The target is YbeY from the Patescibacteria group, a member of a bacterial endoribonuclease family linked to ribosomal RNA maturation. The binder is a 69-residue minibinder. The structures and the verdicts on binding both come from computation, not from experiment, so whether any of these designs binds in reality is unknown.

Target, YbeY: MAKSVNKKNFEILNKTKTNSSIDELVFADVKSAVLGNDYELSLVIVGKNEIRRLNKSYRNVDEATDILSFTVSGKEGEIFLCPEIALKEAPRFGRNYDNFMKFLFIHGLTHLKGFEHSSKMESEEKKTRKKFRV

Binder, starting design: MMKIEELLKILKKEVPKFMAQGAGYQWKKRYNRIKEKYENGEDLDEILAQLEEMAEYVEEFKKQEPYHR

Predicted starting complex, target first:
């Protein structure tokens, strides 16, 4: 099965054939810090073809991307993260893979908390990254 | 009662469509939770409200533009 971690209200599902190499306990801690324990989140690790299909279906952009974050309700969400694209893009941000995956996850969580791209969102993200040494 | 079963049938068909696209994992969990409550004979008014809410959110999800980096 493509499932790796299932803590209360946080589930990580890996749909790829490779190990994502993420520290799942840290990801769970970050999710709890940003969205709280009661927020129900699925983090889905996908390949570039799968995230490209999602991006085309929901944004009309026929390109792979590193992350997509979906609101399901006020207390539920799904984040799709593509390690292949993240690995390729991480150097452009001056980050190694492990750090960039956390960077992206924090970014997605901050959106699900209710922030749009803004200086206020950047401030929130920076607080979280500082807390988790990202 | 008839409306509850009708909504369960509709949502049973909708969730697999998202799952085939690689989405809708939270919808599957929510559907299963509500269905279990219904099968256990729990509060029917609450179950109907939850199904109507889920149906509304499913329609909003279909139209959603997700966040990206």
């Amino acid at each position: 099965m493509a499932k790796s971690v299932n803590k209360k209200n946080f589930e990580i599902l890996n749909k790829t054939k490779t190990n994502s190499s993420i520290d799942e306990l840290v990801f769970a801690d970050v999710k709890s810090a940003v969205l709280g324990n009661d927020y129900e989140l699925s983090l889905v690790i996908v390949g570039k073809n799968e995230i490209r299909r999602l991006n085309k279906s929901y944004r009309n952009v026929d390109e792979a991307t590193d992350i997509l974050s979906f609101t399901v309700s006020g207390k539920e969400g799904e984040i799709f993260l593509c390690p292949e694209i993240a690995l390729k893009e991480a150097p452009r941000f001056g980050r190694n893979y492990d750090n960039f995956m956390k960077f992206l996850f924090i970014h997605g969580l901050t959106h699900l908390k209710g922030f749009e791209h803004s200086s206020k969102m950047e401030s929130e993200e920076k607080k979280t990254r500082k807390k988790f040494r990202v | 009662m008839m409306k509850i079963e009708e909504l369960l049938k509709i949502l049973k068909k909708e969730v697999p469509k998202f799952m085939a696209q690689g989405a809708g994992y939270q919808w599957k969990k929510r559907y299963n939770r509500i269905k279990e409550k219904y099968e256990n004979g729990e509060d029917l008014d609450e179950i109907l409200a939850q199904l109507e809410e889920m149906a509304e959110y499913v329609e909003e999800f279909k139209k959603q533009e997700p966040y990206h980096r």

The site on the target combines three surfaces. Strands supply a mixed edge: E40, S42, V44, F70, V72, E76 and E78. A helix offers Y58 and R59, and a further patch holds D66, E89, F93, L104, H107 and H111. It is greasy in places, but rich in acidic side chains.

The starting binder lays its second helix (Y25, Q26, W27, R30, R33) along the strands. Its third helix (Y57, F61) covers F70, V72 and S73, and its C-terminal tail (Q64 to R69) runs past R59 towards D66 and E89. Each trial below is compared with the reference, meaning the best design so far, which at first is this one.

## Trial 1: H68F

H68 sits in the binder's tail. Its side chain hydrogen-bonds to target R59 and packs against it, while its backbone hydrogen-bonds to H107. The mutation puts a phenylalanine there.

Predicted binding is reduced, and the reference stays. The model gives no trustworthy placement for F68. A likely reason is that phenylalanine, though aromatic, cannot hydrogen-bond to R59 through its side chain.

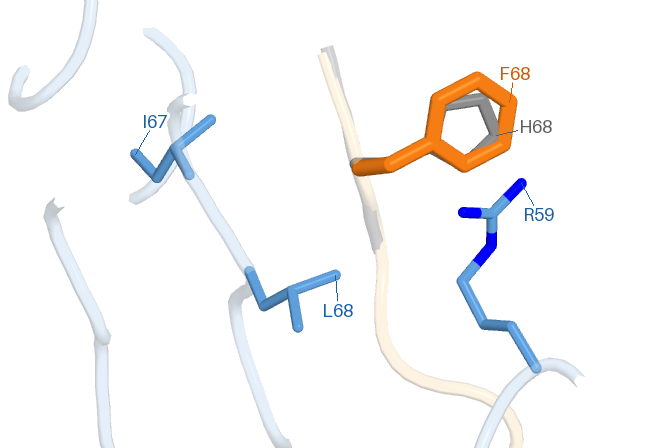
H68F in close-up, with target residues R59, I67 and L68 in blue, the old side chain in gray and the new one in orange. Throughout, dashed lines are the polar contacts of just the one model drawn; a bond that most other predictions lack is treated as absent in the text.

## Trial 2: E5L + Q26G

E5, on the first helix, has no steady contact with the target. Q26, on the second, packs on E40, V72 and E78 and hydrogen-bonds to S42, and its backbone hydrogen-bonds to E78.

The double mutant scores below the reference, which is kept. Neither new residue is placed reliably. Glycine has no side chain to replace glutamine's contacts, which probably hurts, but E5L changes too and the two effects cannot be separated.

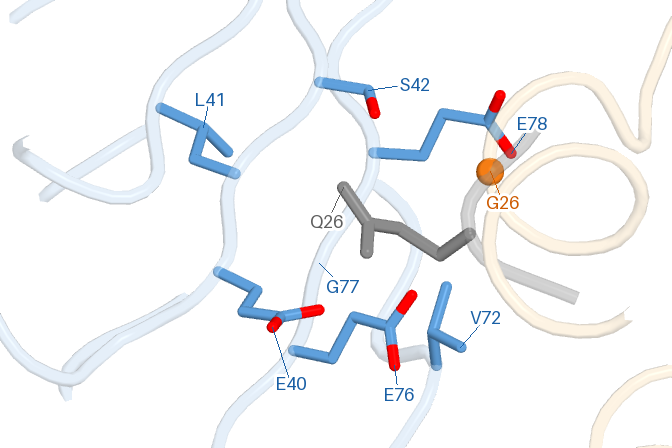
Q26G in close-up, with target residues including E40, S42, V72 and E78.

## Trial 3: Y25K + Q64I + P66Y

Y25 packs on L13, V44 and E78, hydrogen-bonds to K15, and makes a backbone hydrogen bond to E78. Q64 packs on F70 and T71, and its side chain hydrogen-bonds to the backbone of T71. P66 packs on Y58, R59 and F70.

This variant is predicted to bind much more weakly, so the reference stands. No dependable pose emerges for the three new residues. One plausible cost is a lysine brought close to target K15, where like charges repel, but the trial does not single out any one mutation.

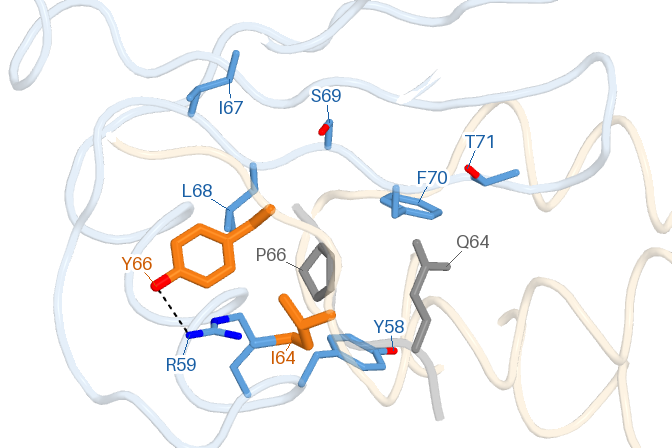
P66Y and Q64I in close-up, with target residues including Y58, R59, F70 and T71.

## Trial 4: Q26N + Y67S

Q26 has the contacts described in trial 2. Y67, in the tail, packs on S69 and H111 and pairs with S69 backbone to backbone.

The pair comes out behind in the prediction, and the reference is unchanged. Where N26 and S67 would sit is uncertain. Both side chains are shorter than the ones they replace, so lost reach is a reasonable guess, with the blame unassigned.

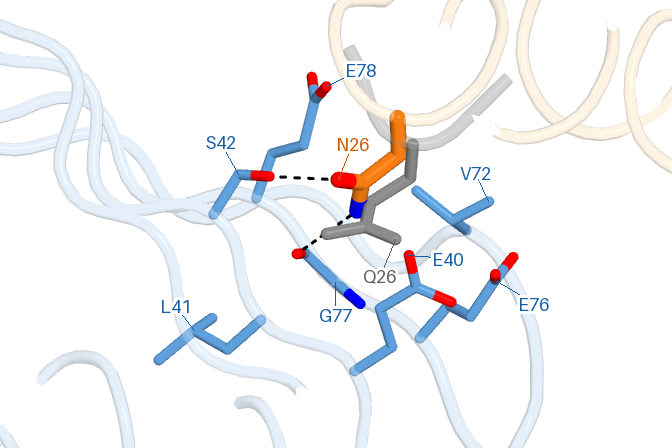
Q26N in close-up, with target residues including E40, S42, V72 and E78.

## Trial 5: R30Q + Q64P

R30, on the second helix, forms a salt bridge with E76. Q64 packs on F70 and T71 and hydrogen-bonds to the backbone of T71.

Predicted binding is greatly reduced, and the reference holds. The model is unsure of both replacements. Glutamine carries no charge to pair with E76, and proline's side chain cannot make Q64's hydrogen bond; either loss, or both, may contribute.

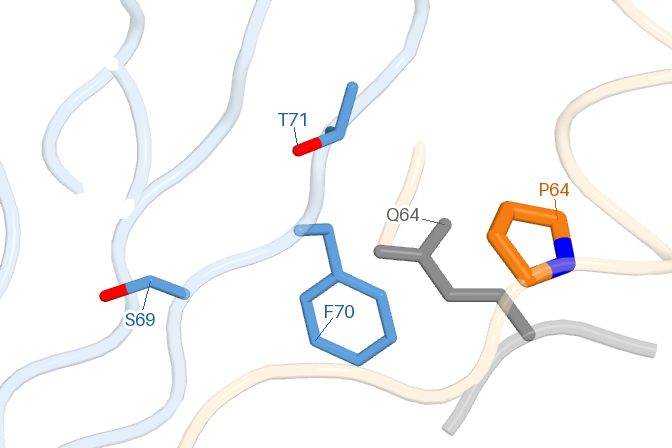
Q64P in close-up, with target residues S69, F70 and T71.

## Trial 6: Q64M + P66L + Y67Q

Three neighbours in the tail change at once: Q64, at F70 and T71; P66, against Y58, R59 and F70; and Y67, against S69 and H111.

The triple mutant scores far below the reference and is set aside. Its tail has no reliable predicted position. Methionine cannot replace Q64's side-chain hydrogen bond, and glutamine lacks Y67's aromatic ring, but the contacts do not show which change matters most.

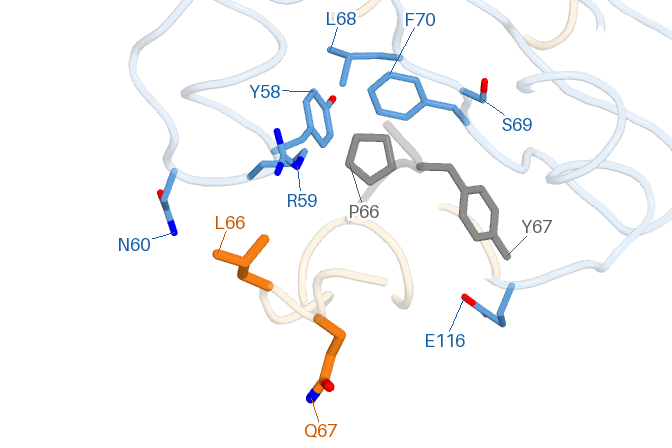
Y67Q and P66L, with the variant laid onto the earlier design's pose, near target residues including Y58, R59, S69 and F70.

## Trial 7: F61L + E65D

F61, on the third helix, packs on Y58, F70 and V72. E65, just beyond that helix, packs on R59.

The outcome is a large drop in predicted binding, and the reference remains. Neither L61 nor D65 is confidently placed. Leucine is greasy but has no aromatic ring, and aspartate keeps the charge on a shorter side chain, so either could weaken the fit.

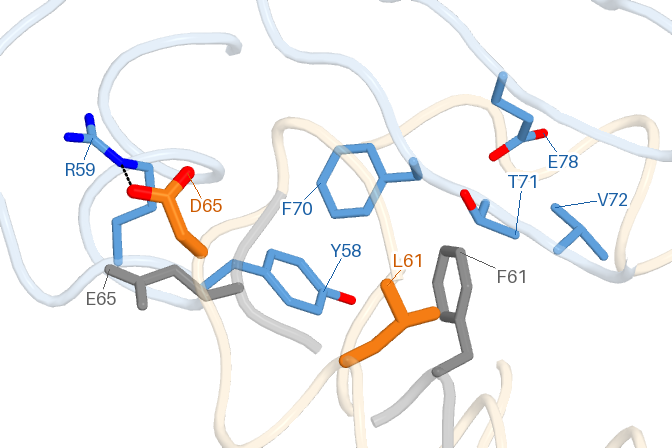
F61L and E65D in close-up, with target residues including Y58, R59, F70 and V72.

## Trial 8: W27N

W27, on the second helix, packs on V72 and makes no other contact with the target.

The mutant comes out ahead in the prediction and becomes the new reference. N27 makes only marginal contact with V72. Nearby, Q26 gains a hydrogen bond to E40 and A23 now packs on Y58, while Y25 and Q26 no longer pack on E78. These mixed shifts do not clearly explain the gain, though they suggest the large ring was not needed here.

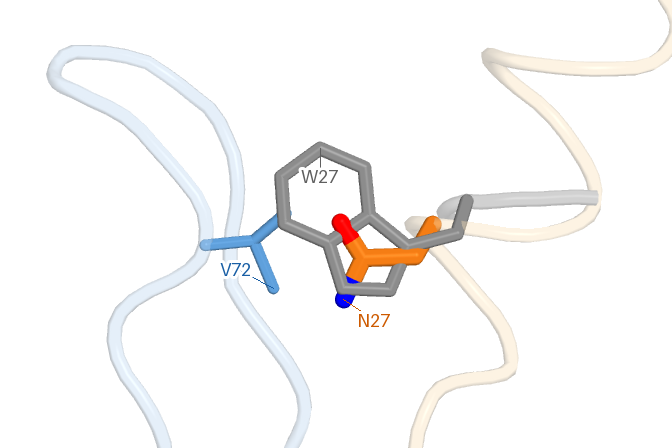
W27N in close-up, with target residue V72.

## Trial 9: Q21L + R69N

In the new reference, Q21 hydrogen-bonds to Y58 and packs on it. R69, at the end of the tail, forms salt bridges with D66 and E89, packs on D66, F93 and L104, and makes a backbone hydrogen bond to H117, despite lying near the like-charged R92.

The double mutant is predicted to bind far more weakly, so W27N is still the reference. Neither new side chain has a settled position. Asparagine has no charge to offer D66 and E89, a probable part of the loss, although Q21L may share in it.

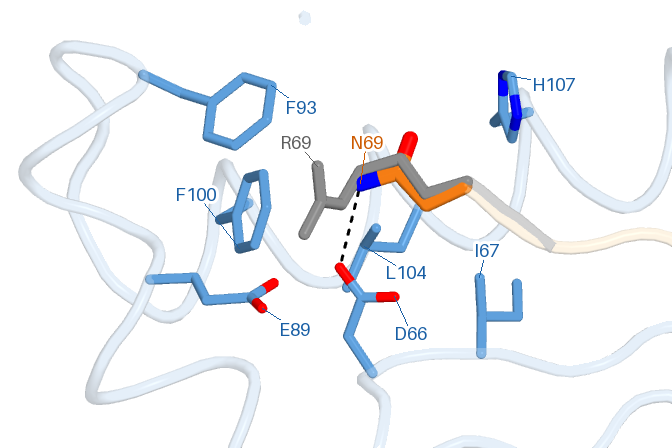
R69N in close-up, with target residues including D66, E89, F93 and L104.

## Trial 10: F61R

F61 is tested alone this time, with the same packing on Y58, F70 and V72.

Predicted binding falls sharply, and the reference is kept. The prediction does not fix R61 in place. Since this is the only mutation, the drop belongs to it: a charged side chain probably suits this largely nonpolar patch poorly.

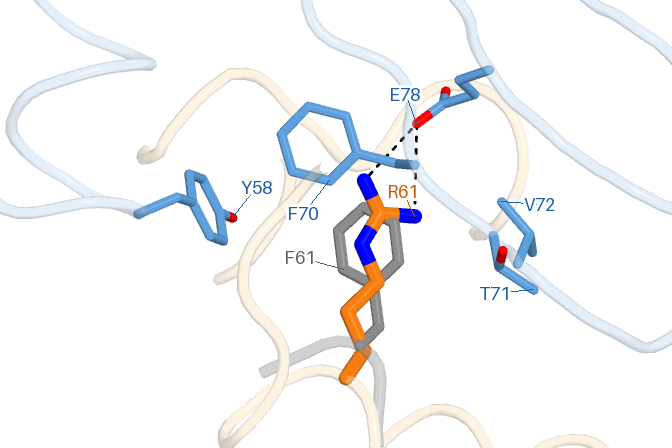
F61R in close-up, with target residues including Y58, F70 and V72.

## Trial 11: Y25W + R33Q + Y67E

In the reference, Y25 packs on L13, K15, V44 and F80 and keeps its backbone hydrogen bond to E78. R33 bridges to E40 and E76. Y67 packs on S69 and H111 and pairs with S69's backbone.

This combination scores far below the reference, which stays. All three new residues lack a reliable pose. R33Q removes a positive charge facing two acids, a likely cost, but its share cannot be separated from the others.

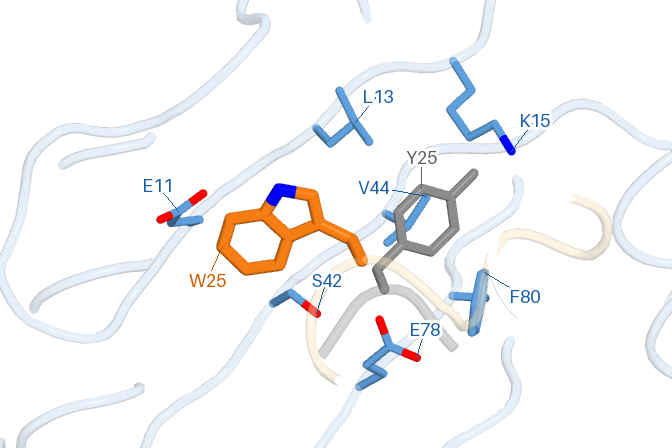
Y25W in close-up, with target residues including L13, K15, V44 and F80.

## Trial 12: F18L + Y57W

F18, on the first helix, only grazes Y58. Y57, on the third, packs on S73.

The pair is predicted to bind more tightly and becomes the reference. L18 still only grazes Y58, while W57 packs on V72, S73 and G74. The larger aromatic surface of tryptophan is a reasonable explanation, though F18L was not tested separately.

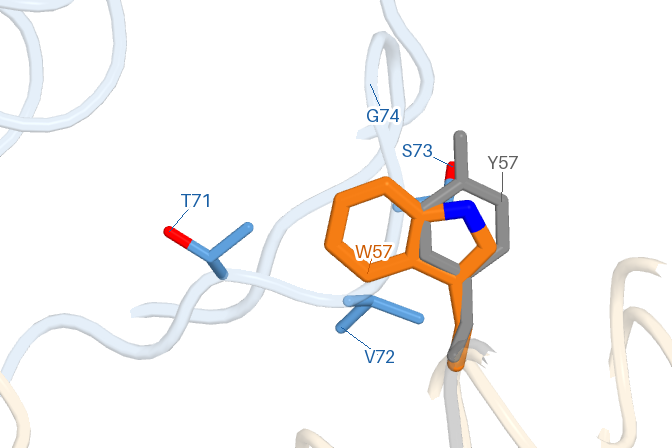
Y57W in close-up, with target residues T71, V72, S73 and G74.

## Trial 13: K3T + P16A + Q26M

K3 and P16 have no steady target contact. Q26 now hydrogen-bonds to E40, S42 and E76, packs on E40, V72 and E76, and hydrogen-bonds to E78 through its backbone.

Predicted binding is improved, and the triple mutant is carried forward. M26 gives up the side-chain hydrogen bonds but packs on E40, L41, S42, V72 and E76, and the backbone bond to E78 remains. A23 loses its packing on Y58. Methionine's long nonpolar side chain may suit V72 and L41, but K3T and P16A could also contribute.

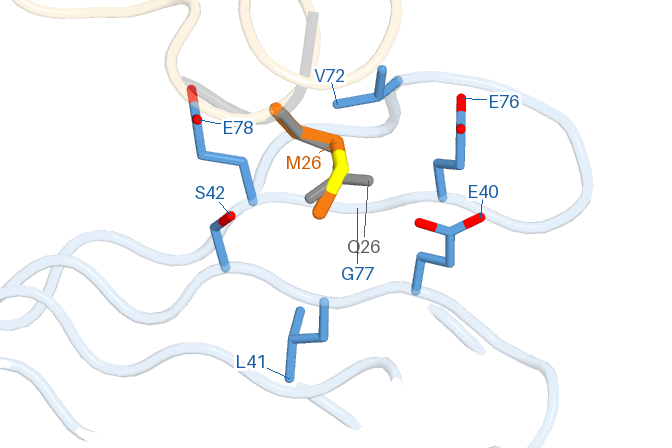
Q26M in close-up, with target residues including E40, L41, S42, V72 and E76.

## Trial 14: Q21N + P66D + R69K

Q21 hydrogen-bonds to Y58, P66 packs on Y58, R59 and F70, and R69 holds its salt bridges with D66 and E89.

The variant falls far behind in the prediction, leaving the reference as it was. None of the three replacements is placed with confidence. Lysine keeps the positive charge at 69, so loss of charge there cannot be the explanation; P66D does put a charge where a nonpolar residue packed, but the trial does not isolate it.

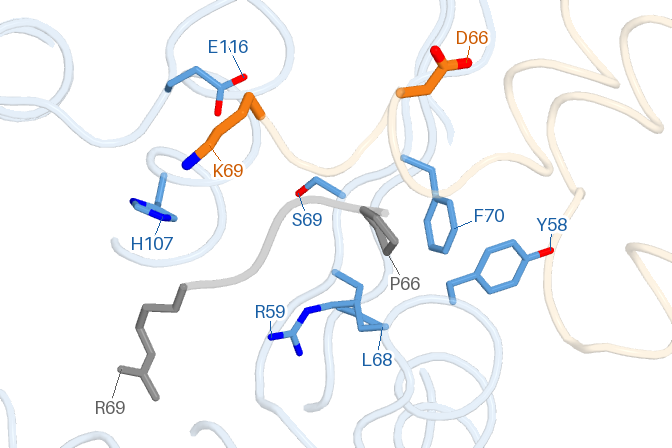
R69K and P66D, with the variant laid onto the earlier design's pose, near target residues including Y58, R59, F70 and H107.

## Trial 15: A23T + E36A

A23, in the loop before the second helix, packs on F80. E36, further along that helix, has no steady target contact.

Predicted binding is essentially unchanged, so the reference is not replaced. T23 hydrogen-bonds to Y58 and packs on Y58, F70 and F80, and Y25 gains a hydrogen bond to K15. Why these added contacts bring no predicted gain is not clear from the interface.

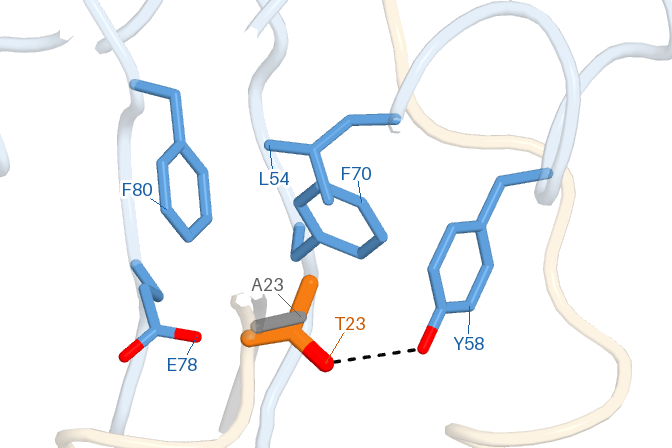
A23T in close-up, with target residues including Y58, F70 and F80.

## Trial 16: A23T + R30V + L44K

A23T returns, now with two other mutations. R30 packs on E76 and forms a salt bridge with it; L44, on the third helix, has no steady target contact.

This version scores above the reference and replaces it. T23 makes the same contacts with Y58, F70 and F80 as before. V30 still packs on E76 without the salt bridge, and K44 stays clear of the target. As A23T brought no gain alongside E36A, R30V or L44K may matter here, but neither was tested alone.

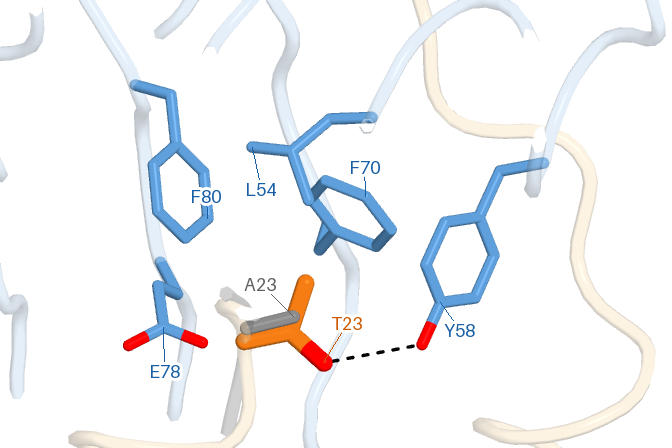
A23T in close-up, with target residues including Y58, F70 and F80.

## The overall best

The design from trial 16 is the best of the run, and it is predicted to bind far more tightly than the starting design. It carries K3T, P16A, F18L, A23T, W27N, R30V, L44K and Y57W together with Q26M.

Final design: MMTIEELLKILKKEVAKLMAQGTGYMNKKVYNRIKEKYENGEDKDEILAQLEEMAEWVEEFKKQEPYHR

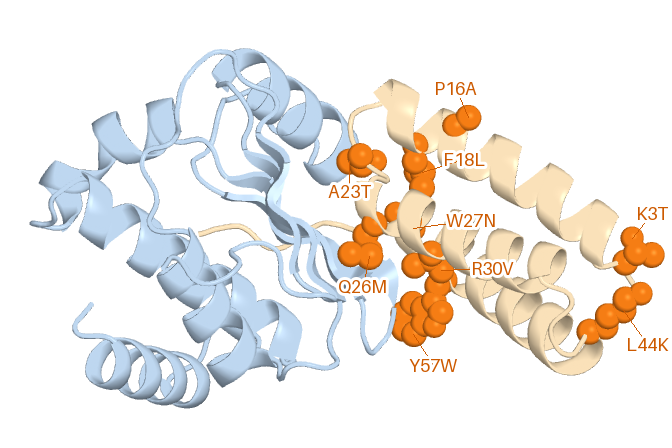
The whole final complex, with the target in pale blue, the binder in pale orange, and side chains that differ from the start as orange spheres.

## What this target wants from a binder

The clearest demand is at binder position 61, where the predictions favor an aromatic side chain against Y58, F70 and V72. Arginine alone costs a great deal there, and leucine also fares badly, though alongside E65D. At 57, a broad aromatic such as tryptophan looks favorable over V72 to G74.

At 26, a long, nonpolar methionine accompanies a gain, while glycine and asparagine appear in weaker designs. Position 27 does not need a large ring: asparagine alone improves the prediction.

The tail is best left largely as it began. H68 is favored over phenylalanine beside R59. Every variant that changes Q64, P66, Y67 or R69 does worse, which supports a side chain that can hydrogen-bond at 64, proline at 66, tyrosine at 67 and arginine near D66 and E89, though all of these changes came in combinations. Y25 and Q21 deserve the same caution for the same reason.

The acidic strand edge suits positive charge, but not equally everywhere. R33 still reaches E40 and E76 in the final design, whereas valine is tolerated at 30. What the predictions advise against is placing charge in the aromatic pocket at 61, shortening the side chain at 26, or rebuilding several tail residues at once.